Researcher: The target is a LytR/AlgR family response regulator transcription factor from an unclassified Flavihumibacter, possibly one domain of it: MQLHELYIRNNNRRYRVALEDILLVESSNNYCRIHTTAKKSHLVRRPLEDLADKLPAEAFIRIHKSYIIGRSHIQFFEGYNVQVNDKRLPIGRAYYNELMKSMVVF

The starting antibody Fv, numbered sequentially along each chain, is: VH: QVQLQQSGPELVKPGASVKISCKASGYSITDYQISWVKQRPGEGPEWIGRIHPGFGYTSSTGKFKDKATLTADKSSNTAYIHLSSLTSEDSAVYFCARLGFYTGKNYWGQGTTLTVSS VL: DIQMTQSPASLSASVGEAVTITCRLSENVESLRAWYQQKQGKSPQLLVYRTSKLAEGVPSRFSGSGSGTQFSLKINSLQPEDFGTYYCQHYSNKPVTFGGGTKLEIK

The predicted pose of the binder on its target:
């Protein structure tokens, strides 16, 4: 697995974000908010679907119509929720079975 | 205008290997995943796997894990599939595709016919 | 892996008629469901994605619908250019799964 970085344009700045530092992407109308491990977030003027088509499916998984999460940041699952860092996120019913199949459970 | 141009037809003997190329134009292959699909005559398409050249992720179905290796060369904007230990069952058309499952923006290569014959 | 059964395997209809092609999944899962048209010797062409959204440039006589384990492609008022083979597709993460196909012949 190779490390890579993104640059997110916001106003007159381009913010460097390592792919592995992305905790989740949250949909908000016509914008997405990218949450990082540094307790920073970045607003991107793109629908979640655009980002879903661009992000590697091996490192990111859509869990809800409003959320894509970084697989390496999943801490635990509890019922229909997933803990990602300090955030508890709902798993959409339509996404639950795929998510459970994507895990090796002992 | 996004296009995927594949290498030409291949005629090979059983036991050999082959490498099929998929050159992208109109975008950088580092921006999207590229899937590979096998289609035998009279059958439906069969997904082999995908590669994300920008981040180096690859995955394939269990059926193809020991048959197919997916690579990419960023400098030539080209993705590759390497097929090994060929048998007559590998005779098919192979497509590369950028599949936009969420946006509906799909782009397919023209296909590469592989014939494995003694 | 989720199995997918496409029906009918072949279909013959006249210009101006309506036809429906159906796919059934072996499990009731949320997935991104699509339909493709393939002309002989060509790559598949996307018609419908996300169950009911038309791909760019696809005529409005094509429509997709469905829920649960079943989804369908309907073609209203068939045109001569609609002959070919149609494939359904299902995707939830991996694998991407295609149906066995429906060969549509125009009388």
């Amino acid at each position: 697995m190779q490390l890579h970085e993104l640059y997110i344009r916001n106003n007159n700045r381009r913010y460097r974000v390592a792919l592995e530092d992305i905790l989740l992407v949250e949909s908000s109308n016509n914008y997405c908010r990218i949450h990082t491990t540094a307790k920073k977030s970045h607003l991107v003027r793109r629908p979640l679907e655009d980002l879903a088509d661009k992000l590697p499916a091996e490192a990111f998984i859509r869990i809800h119509k409003s959320y894509i999460i970084g697989r390496s940041h999943i801490q635990f699952f509890e019922g229909y929720n997933v803990q990602v860092n300090d955030k508890r996120l709902p798993i959409g019913r339509a996404y639950y079975n795929e998510l459970m199949k994507s895990m090796v459970v002992f | 205008q996004v296009q995927l141009q594949q290498s030409g037809p291949e005629l090979v003997k059983p036991g050999a290997s082959v490498k099929i190329s998929c050159k992208a134009s109109g975008y950088s292959i580092t921006d999207y995943q590229i899937s590979w699909v096998k289609q035998r005559p009279g059958e439906g398409p069969e997904w082999i796997g995908r590669i994300h050249p920008g981040f180096g992720y690859t995955s394939s179905t269990g059926k193809f894990k020991d048959k197919a290796t997916l690579t990419a060369d960023k400098s030539s904007n080209t993705a590759y599939i390497h097929l090994s230990s060929l048998t007559s069952e590998d005779s098919a058309v192979y497509f590369c595709a950028r599949l936009g499952f969420y946006t509906g923006k799909n782009y397919w290569g023209q296909g590469t016919t592989l014939t494995v014959s003694s | 892996d989720i199995q997918m059964t496409q029906s009918p395997a072949s279909l013959s209809a006249s210009v101006g008629e309506a036809v429906t092609i159906t796919c059934r999944l072996s499990e009731n899962v949320e997935s991104l469901r699509a339909w493709y048209q393939q002309k002989q010797g060509k790559s598949p062409q996307l018609l419908v994605y996300r169950t009911s959204k038309l791909a760019e440039g696809v005529p409005s006589r094509f429509s997709g619908s469905g829920s649960g384990t079943q989804f369908s492609l309907k073609i209203n008022s068939l045109q001569p250019e609609d002959f070919g083979t149609y494939y359904c597709q299902h995707y939830s993460n991996k694998p991407v799964t295609f149906g066995g196909g429906t060969k549509l012949e125009i009388k």

Modeller: All structures and binding effects here come from prediction, and none from laboratory measurement.

Researcher: What happens with VH Y32R and VL P95L?

Modeller: The variant is predicted to bind more tightly and becomes the running best. VH Tyr32 rested against the target's Asp53 and Lys54. Arginine forms a salt bridge with the target's Asp50, despite nearby positive charges, while VH Asp31 gains one with Lys54. VL position 95 makes no steady contact either way. The charge pairs plausibly help, though neither swap is isolated.

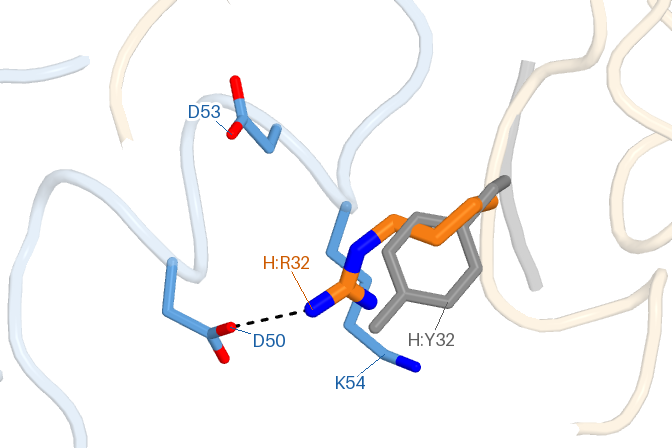
VH Y32R beside target Asp50, Asp53 and Lys54, with the old side chain gray, the new one orange and the target blue. In every panel, a dashed line is a polar contact in that particular model; the description keeps to bonds found in a majority of the models.

Researcher: And VL E27R with VL R50E?

Modeller: That ranks lower. VL Glu27 paired with the target's Lys101, and VL Arg50 with its Glu49. Reversing the charges removes both salt bridges and sets arginine near Lys101, probably a repulsive pairing.

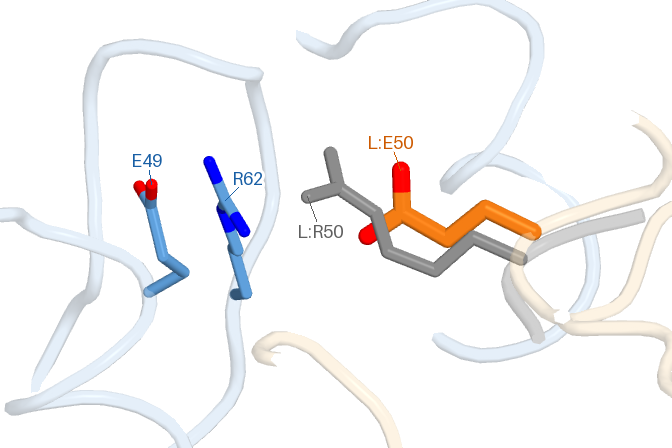
VL R50E with target Glu49 and Arg62.

Researcher: What about VH T58I, VL S92R and VL N93G?

Modeller: They underperform in silico. VL Arg92 gains packing on the target's Glu98, while VH position 58 stays peripheral. VL Gly93 keeps the backbone hydrogen bond to Glu98 but loses asparagine's packing there and on the target's Ser102, which may outweigh the gain.

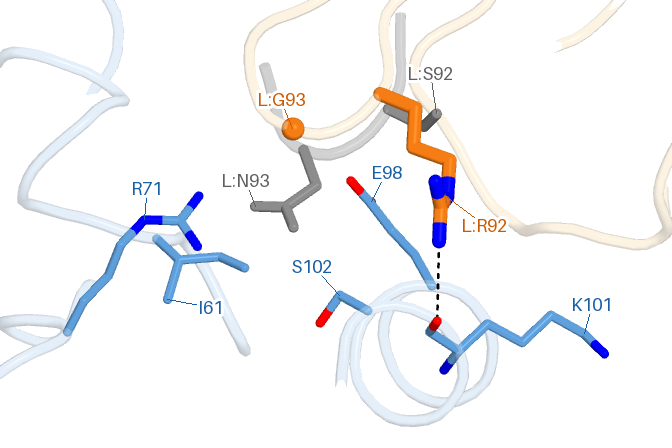
VL N93G and S92R near target Glu98, Lys101 and Ser102.

Researcher: How do VH G56W, VH T103H and VL N93Y fare?

Modeller: They come out far behind in the prediction, with no reliable pose. VH Thr103 hydrogen-bonded to the target's Asp53, and VL Asn93 lay against its Glu98. Each swap adds a ring, so crowding is possible.

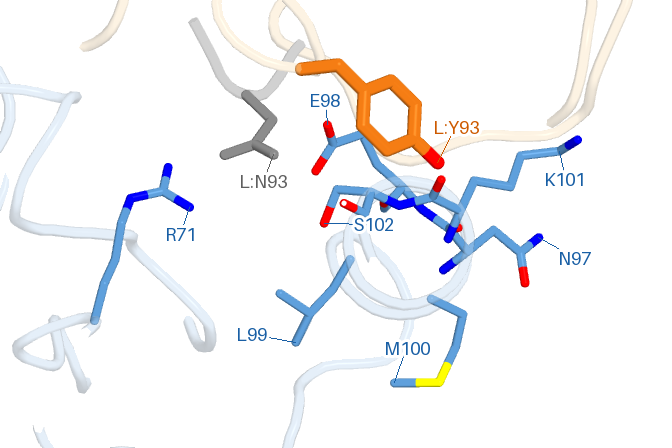
VL N93Y laid onto the earlier pose, near target Asn97, Glu98 and Ser102.

Researcher: Suppose we combine VH R32Y, VH T103I and VL N93G.

Modeller: That is predicted to diminish binding. VH Tyr32 offers the target's Asp50 a hydrogen bond instead of a salt bridge. VH Ile103 lacks threonine's hydroxyl and holds the target's Asp53 only through backbone, while VL Gly93 loses hold of its Glu98. Any of these losses could matter.

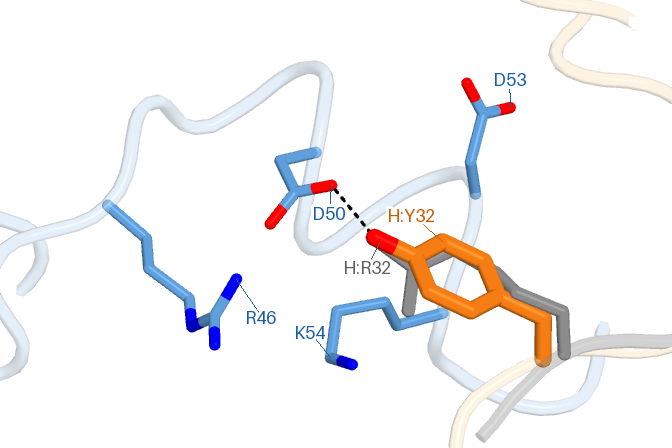
VH R32Y with target Arg46, Asp50, Asp53 and Lys54.

Researcher: What do VH Q33T, Y57R and S59I do?

Modeller: The variant ranks much lower and cannot be placed with confidence. VH Gln33 bonded to the backbone of the target's Ala57, VH Tyr57 covered its Pro56 to Ala59, and VH Ser59 bonded to its Glu58. Altering them together probably undermines the grip on that loop.

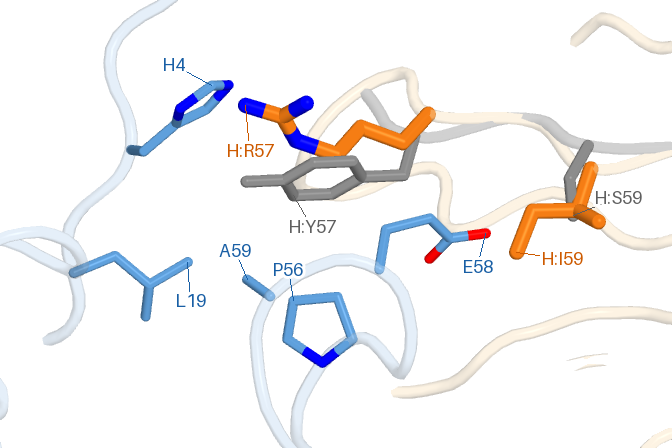
VH Y57R and S59I laid onto the earlier pose, near target Pro56, Glu58 and Ala59.

Researcher: And VH D31R with VH T103I?

Modeller: Predicted binding is far weaker, and the pose is uncertain. Arginine replaces the acid that paired with the target's Lys54, inviting repulsion, while isoleucine removes the hydroxyl that served its Asp53.

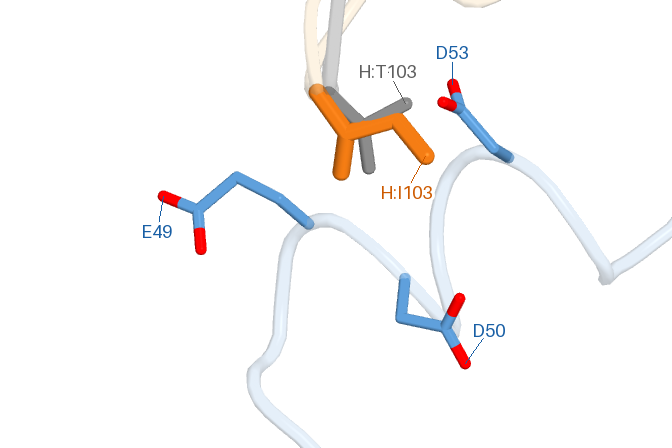
VH T103I laid onto the earlier pose, with target Glu49, Asp50 and Asp53.

Researcher: Where do VH G56A, VL E30Y and VL S92K land?

Modeller: Far behind in the prediction, without a dependable pose. VL Glu30 lay against the target's Ala94, while VH Gly56 and VL Ser92 only grazed the target. Such light contacts do not explain the drop.

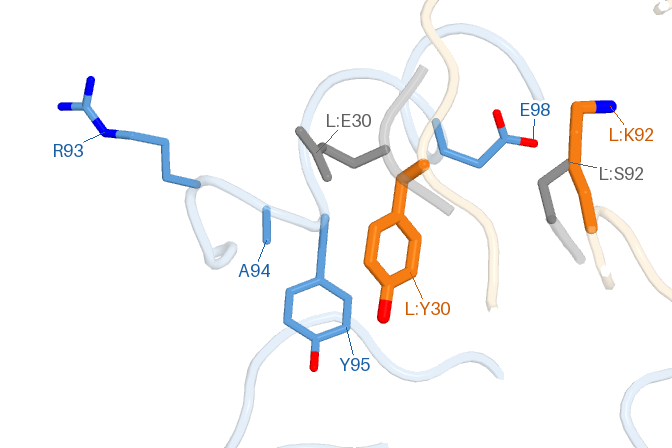
VL E30Y and S92K near target Arg93, Ala94, Tyr95 and Glu98.

Researcher: How about VH R32Y, VH G100S and VL Y91S?

Modeller: They underperform badly in silico, leaving no trustworthy pose. The salt bridge from VH Arg32 to the target's Asp50 is given up. The other residues hardly met the target, though they may shape the binding loops.

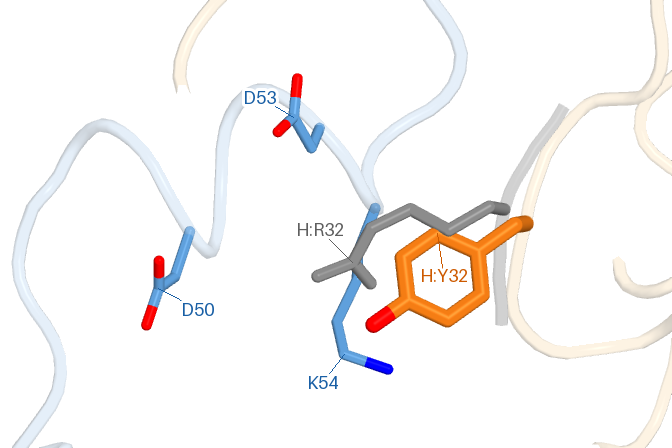
VH R32Y beside target Asp50, Asp53 and Lys54.

Researcher: What follows from VH R50I and VL E30L?

Modeller: A much lower rank and an unresolved pose. VH Arg50 formed a salt bridge with the target's Glu58, which isoleucine cannot do. That is a likely cost, although leucine also changes the residue facing the target's Ala94.

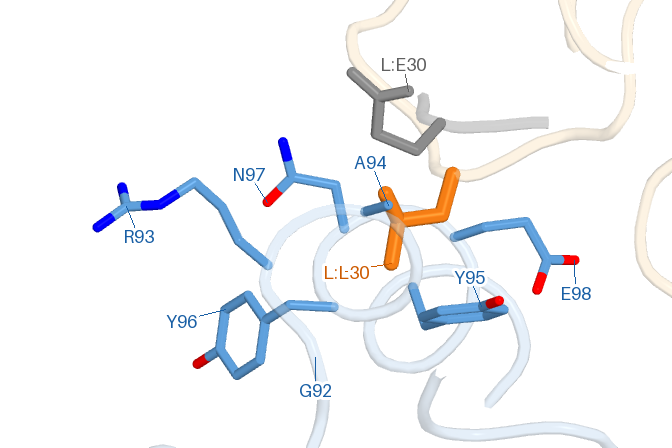
VL E30L laid onto the earlier pose, near target Arg93, Ala94 and Tyr95.

Researcher: And VH T103I paired with VL S92Y?

Modeller: This is predicted to bind far more weakly, with no convincing pose. The hydroxyl facing the target's Asp53 goes, and a bulky ring arrives near its Glu98. Every variant with VH T103I has lost ground, but each carried other swaps.

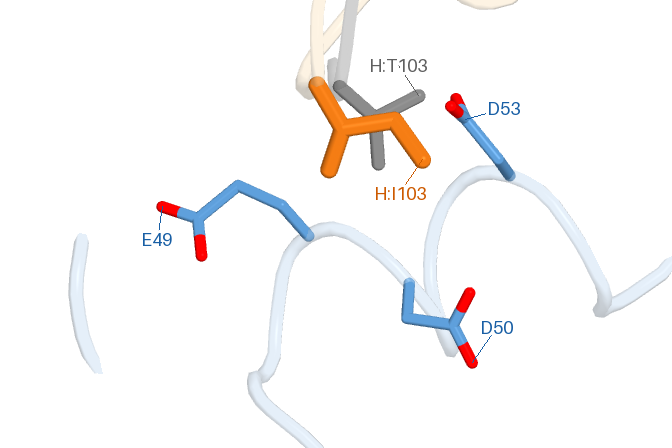
VH T103I laid onto the earlier pose, beside target Glu49, Asp50 and Asp53.

Researcher: What about VH Y57L, S59T and Y102N?

Modeller: They outperform the running best in silico and are carried forward. VH Tyr102 packed against the target's Asp53 and Arg62, whereas asparagine hydrogen-bonds to both, so a compact amide may suit this charged patch. VH Thr59 preserves the bond to the target's Glu58, and VH Leu57 still covers its Pro56 and Glu58 but loses Ala59. The credit cannot be divided.

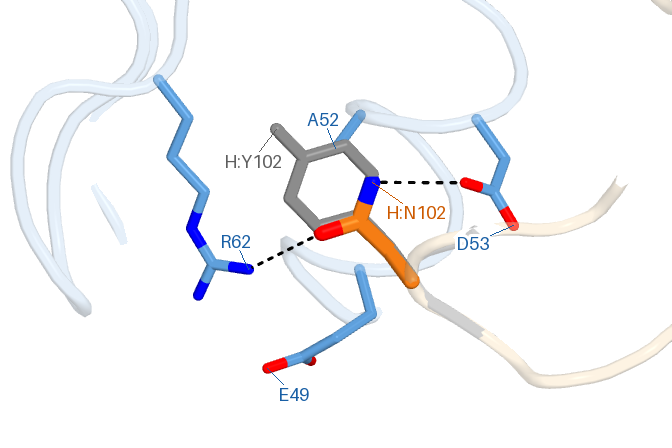
VH Y102N with target Glu49, Ala52, Asp53 and Arg62.

Researcher: How does VH H52Y with VH L57Y compare?

Modeller: The pair is predicted to boost binding, giving a new running best. VH His52 bonded to the backbone of the target's Lys54 and touched its Pro56. Tyrosine bonds to the Ala57 backbone instead and spreads over Leu55, Pro56 and Glu58. The restored VH Tyr57 also reaches the target's His4. Broader aromatic coverage is a plausible reason.

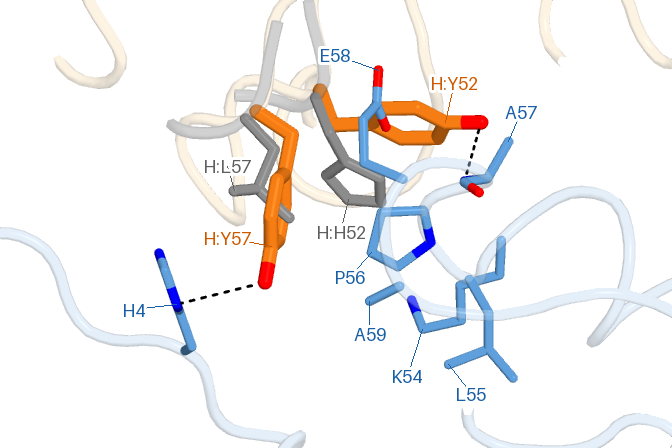
VH H52Y and L57Y near target His4 and Lys54 through Ala59.

Researcher: And VH N102K, VH T103N and VL R50H?

Modeller: They rank far lower, and the placement is unreliable. Both VH side chains hydrogen-bonded to the target's Asp53, and VL Arg50 paired with its Glu49. The replacements are polar too, which suggests that reach and geometry matter.

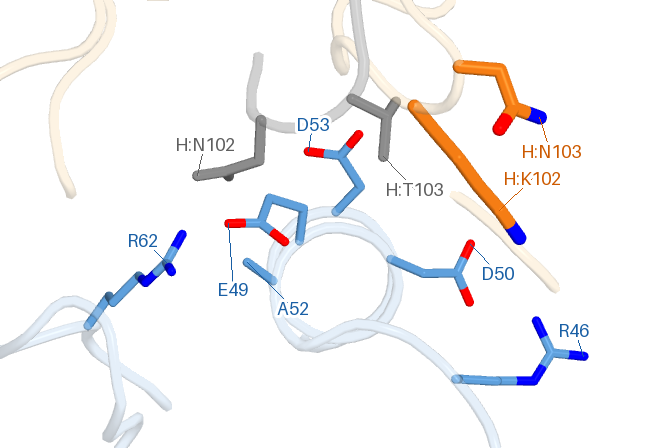
VH N102K and T103N laid onto the earlier pose, near target Glu49, Asp53 and Arg62.

Researcher: What happens with VH Y52W and VL V29D?

Modeller: The variant comes out behind in the prediction. Tryptophan extends to the target's Asp53 and Lys54 and bonds to its Glu58, but loses tyrosine's bond to the Ala57 backbone. VL Asp29 adds a backbone bond to the target's Glu98 where valine made little contact, without rescuing the result.

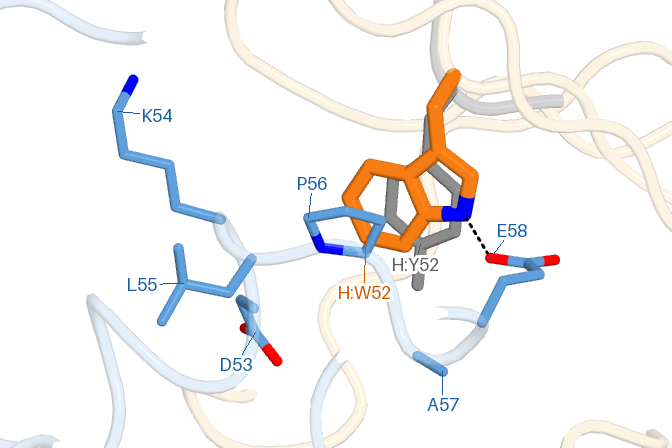
VH Y52W along target Asp53 through Glu58.

Researcher: And VH Y52W with VH F101L and VL N28Q?

Modeller: Predicted binding is weaker here too. VH Leu101 and VL Gln28 keep the existing backbone bonds to the target's Asp53 and Asn97, respectively. Tryptophan again forfeits the bond to its Ala57, making that the common suspect.

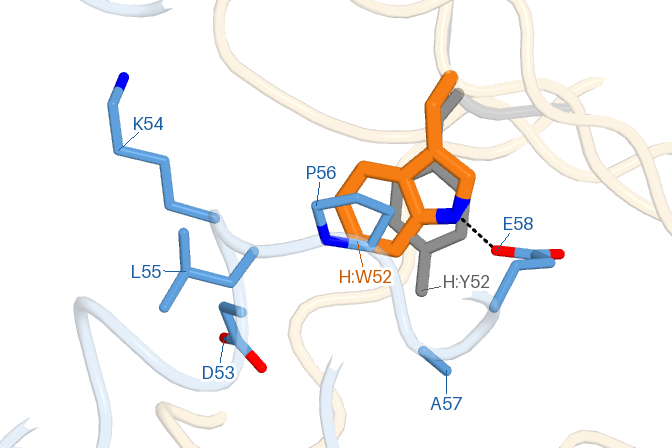
VH Y52W beside target Leu55, Pro56, Ala57 and Glu58.

Researcher: What do VH R32Y and VH F55Y give?

Modeller: A lower rank. The salt bridges to the target's Asp50 and Lys54 disappear. VH Tyr55 packs on the target's His4 but loses phenylalanine's contact with Leu6, perhaps because a hydroxyl suits that hydrophobic patch poorly.

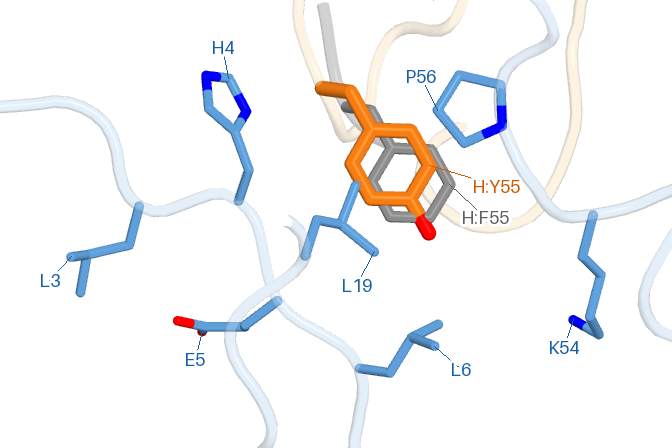
VH F55Y near target His4, Leu6, Leu19 and Pro56.

Researcher: And VH D31S with VH F55Y?

Modeller: That is predicted to bind much more weakly. Serine only brushes the target's Lys54, where aspartate formed a salt bridge. VH Tyr55 again misses the target's Leu6, and VH Tyr52 loses its contact with Leu55. Both charge pairing and packing appear to suffer.

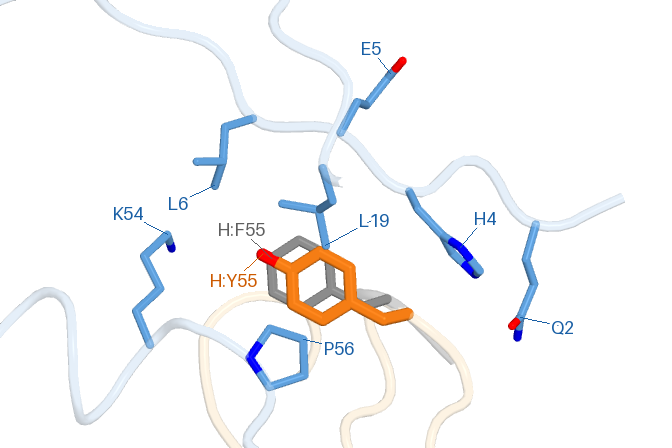
VH F55Y with target His4, Leu6, Leu19 and Lys54.

Researcher: Which design is best overall?

Modeller: The one carrying VH Y32R, H52Y, S59T and Y102N with VL P95L. It ranks far above the start and has a confidently predicted interface: VH: QVQLQQSGPELVKPGASVKISCKASGYSITDRQISWVKQRPGEGPEWIGRIYPGFGYTTSTGKFKDKATLTADKSSNTAYIHLSSLTSEDSAVYFCARLGFNTGKNYWGQGTTLTVSS VL: DIQMTQSPASLSASVGEAVTITCRLSENVESLRAWYQQKQGKSPQLLVYRTSKLAEGVPSRFSGSGSGTQFSLKINSLQPEDFGTYYCQHYSNKLVTFGGGTKLEIK

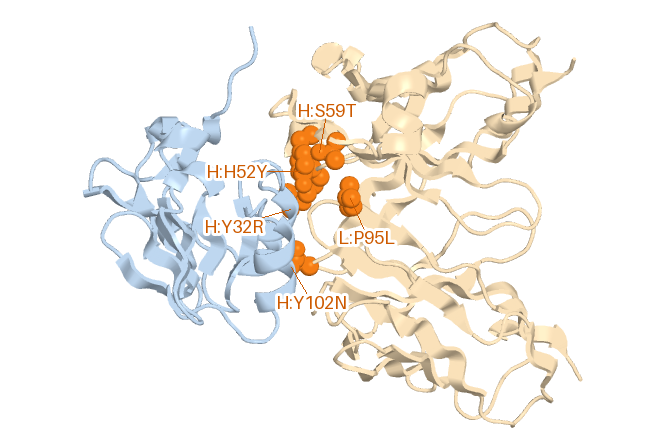
The final complex, with the target pale blue, the binder pale orange and side chains that differ from the start as orange spheres.

Researcher: What does this target want from a binder?

Modeller: The predictions favor matched charges around its stretch from Glu49 to Glu58: VL Arg50 for Glu49, VH Arg32 for Asp50, VH Asp31 for Lys54 and VH Arg50 for Glu58. Farther along, VL Glu27 pairs with the target's Lys101, and VL Asn93 holds its Glu98 through a backbone bond.

They also favor compact hydrogen-bonding side chains, with VH Asn102 and Thr103 at the target's Asp53 and VH Thr59 at its Glu58. Aromatic rings suit the surface around the target's Pro56, with tyrosines at VH 52 and 57, and VH Phe55 reaching its Leu6 and Leu19.

The swaps to avoid, by these predictions, reverse or remove those charges, replace VH Thr103 with isoleucine, enlarge VH Tyr52 to tryptophan or add a hydroxyl to VH Phe55. Because swaps always came in groups, each preference remains an inference.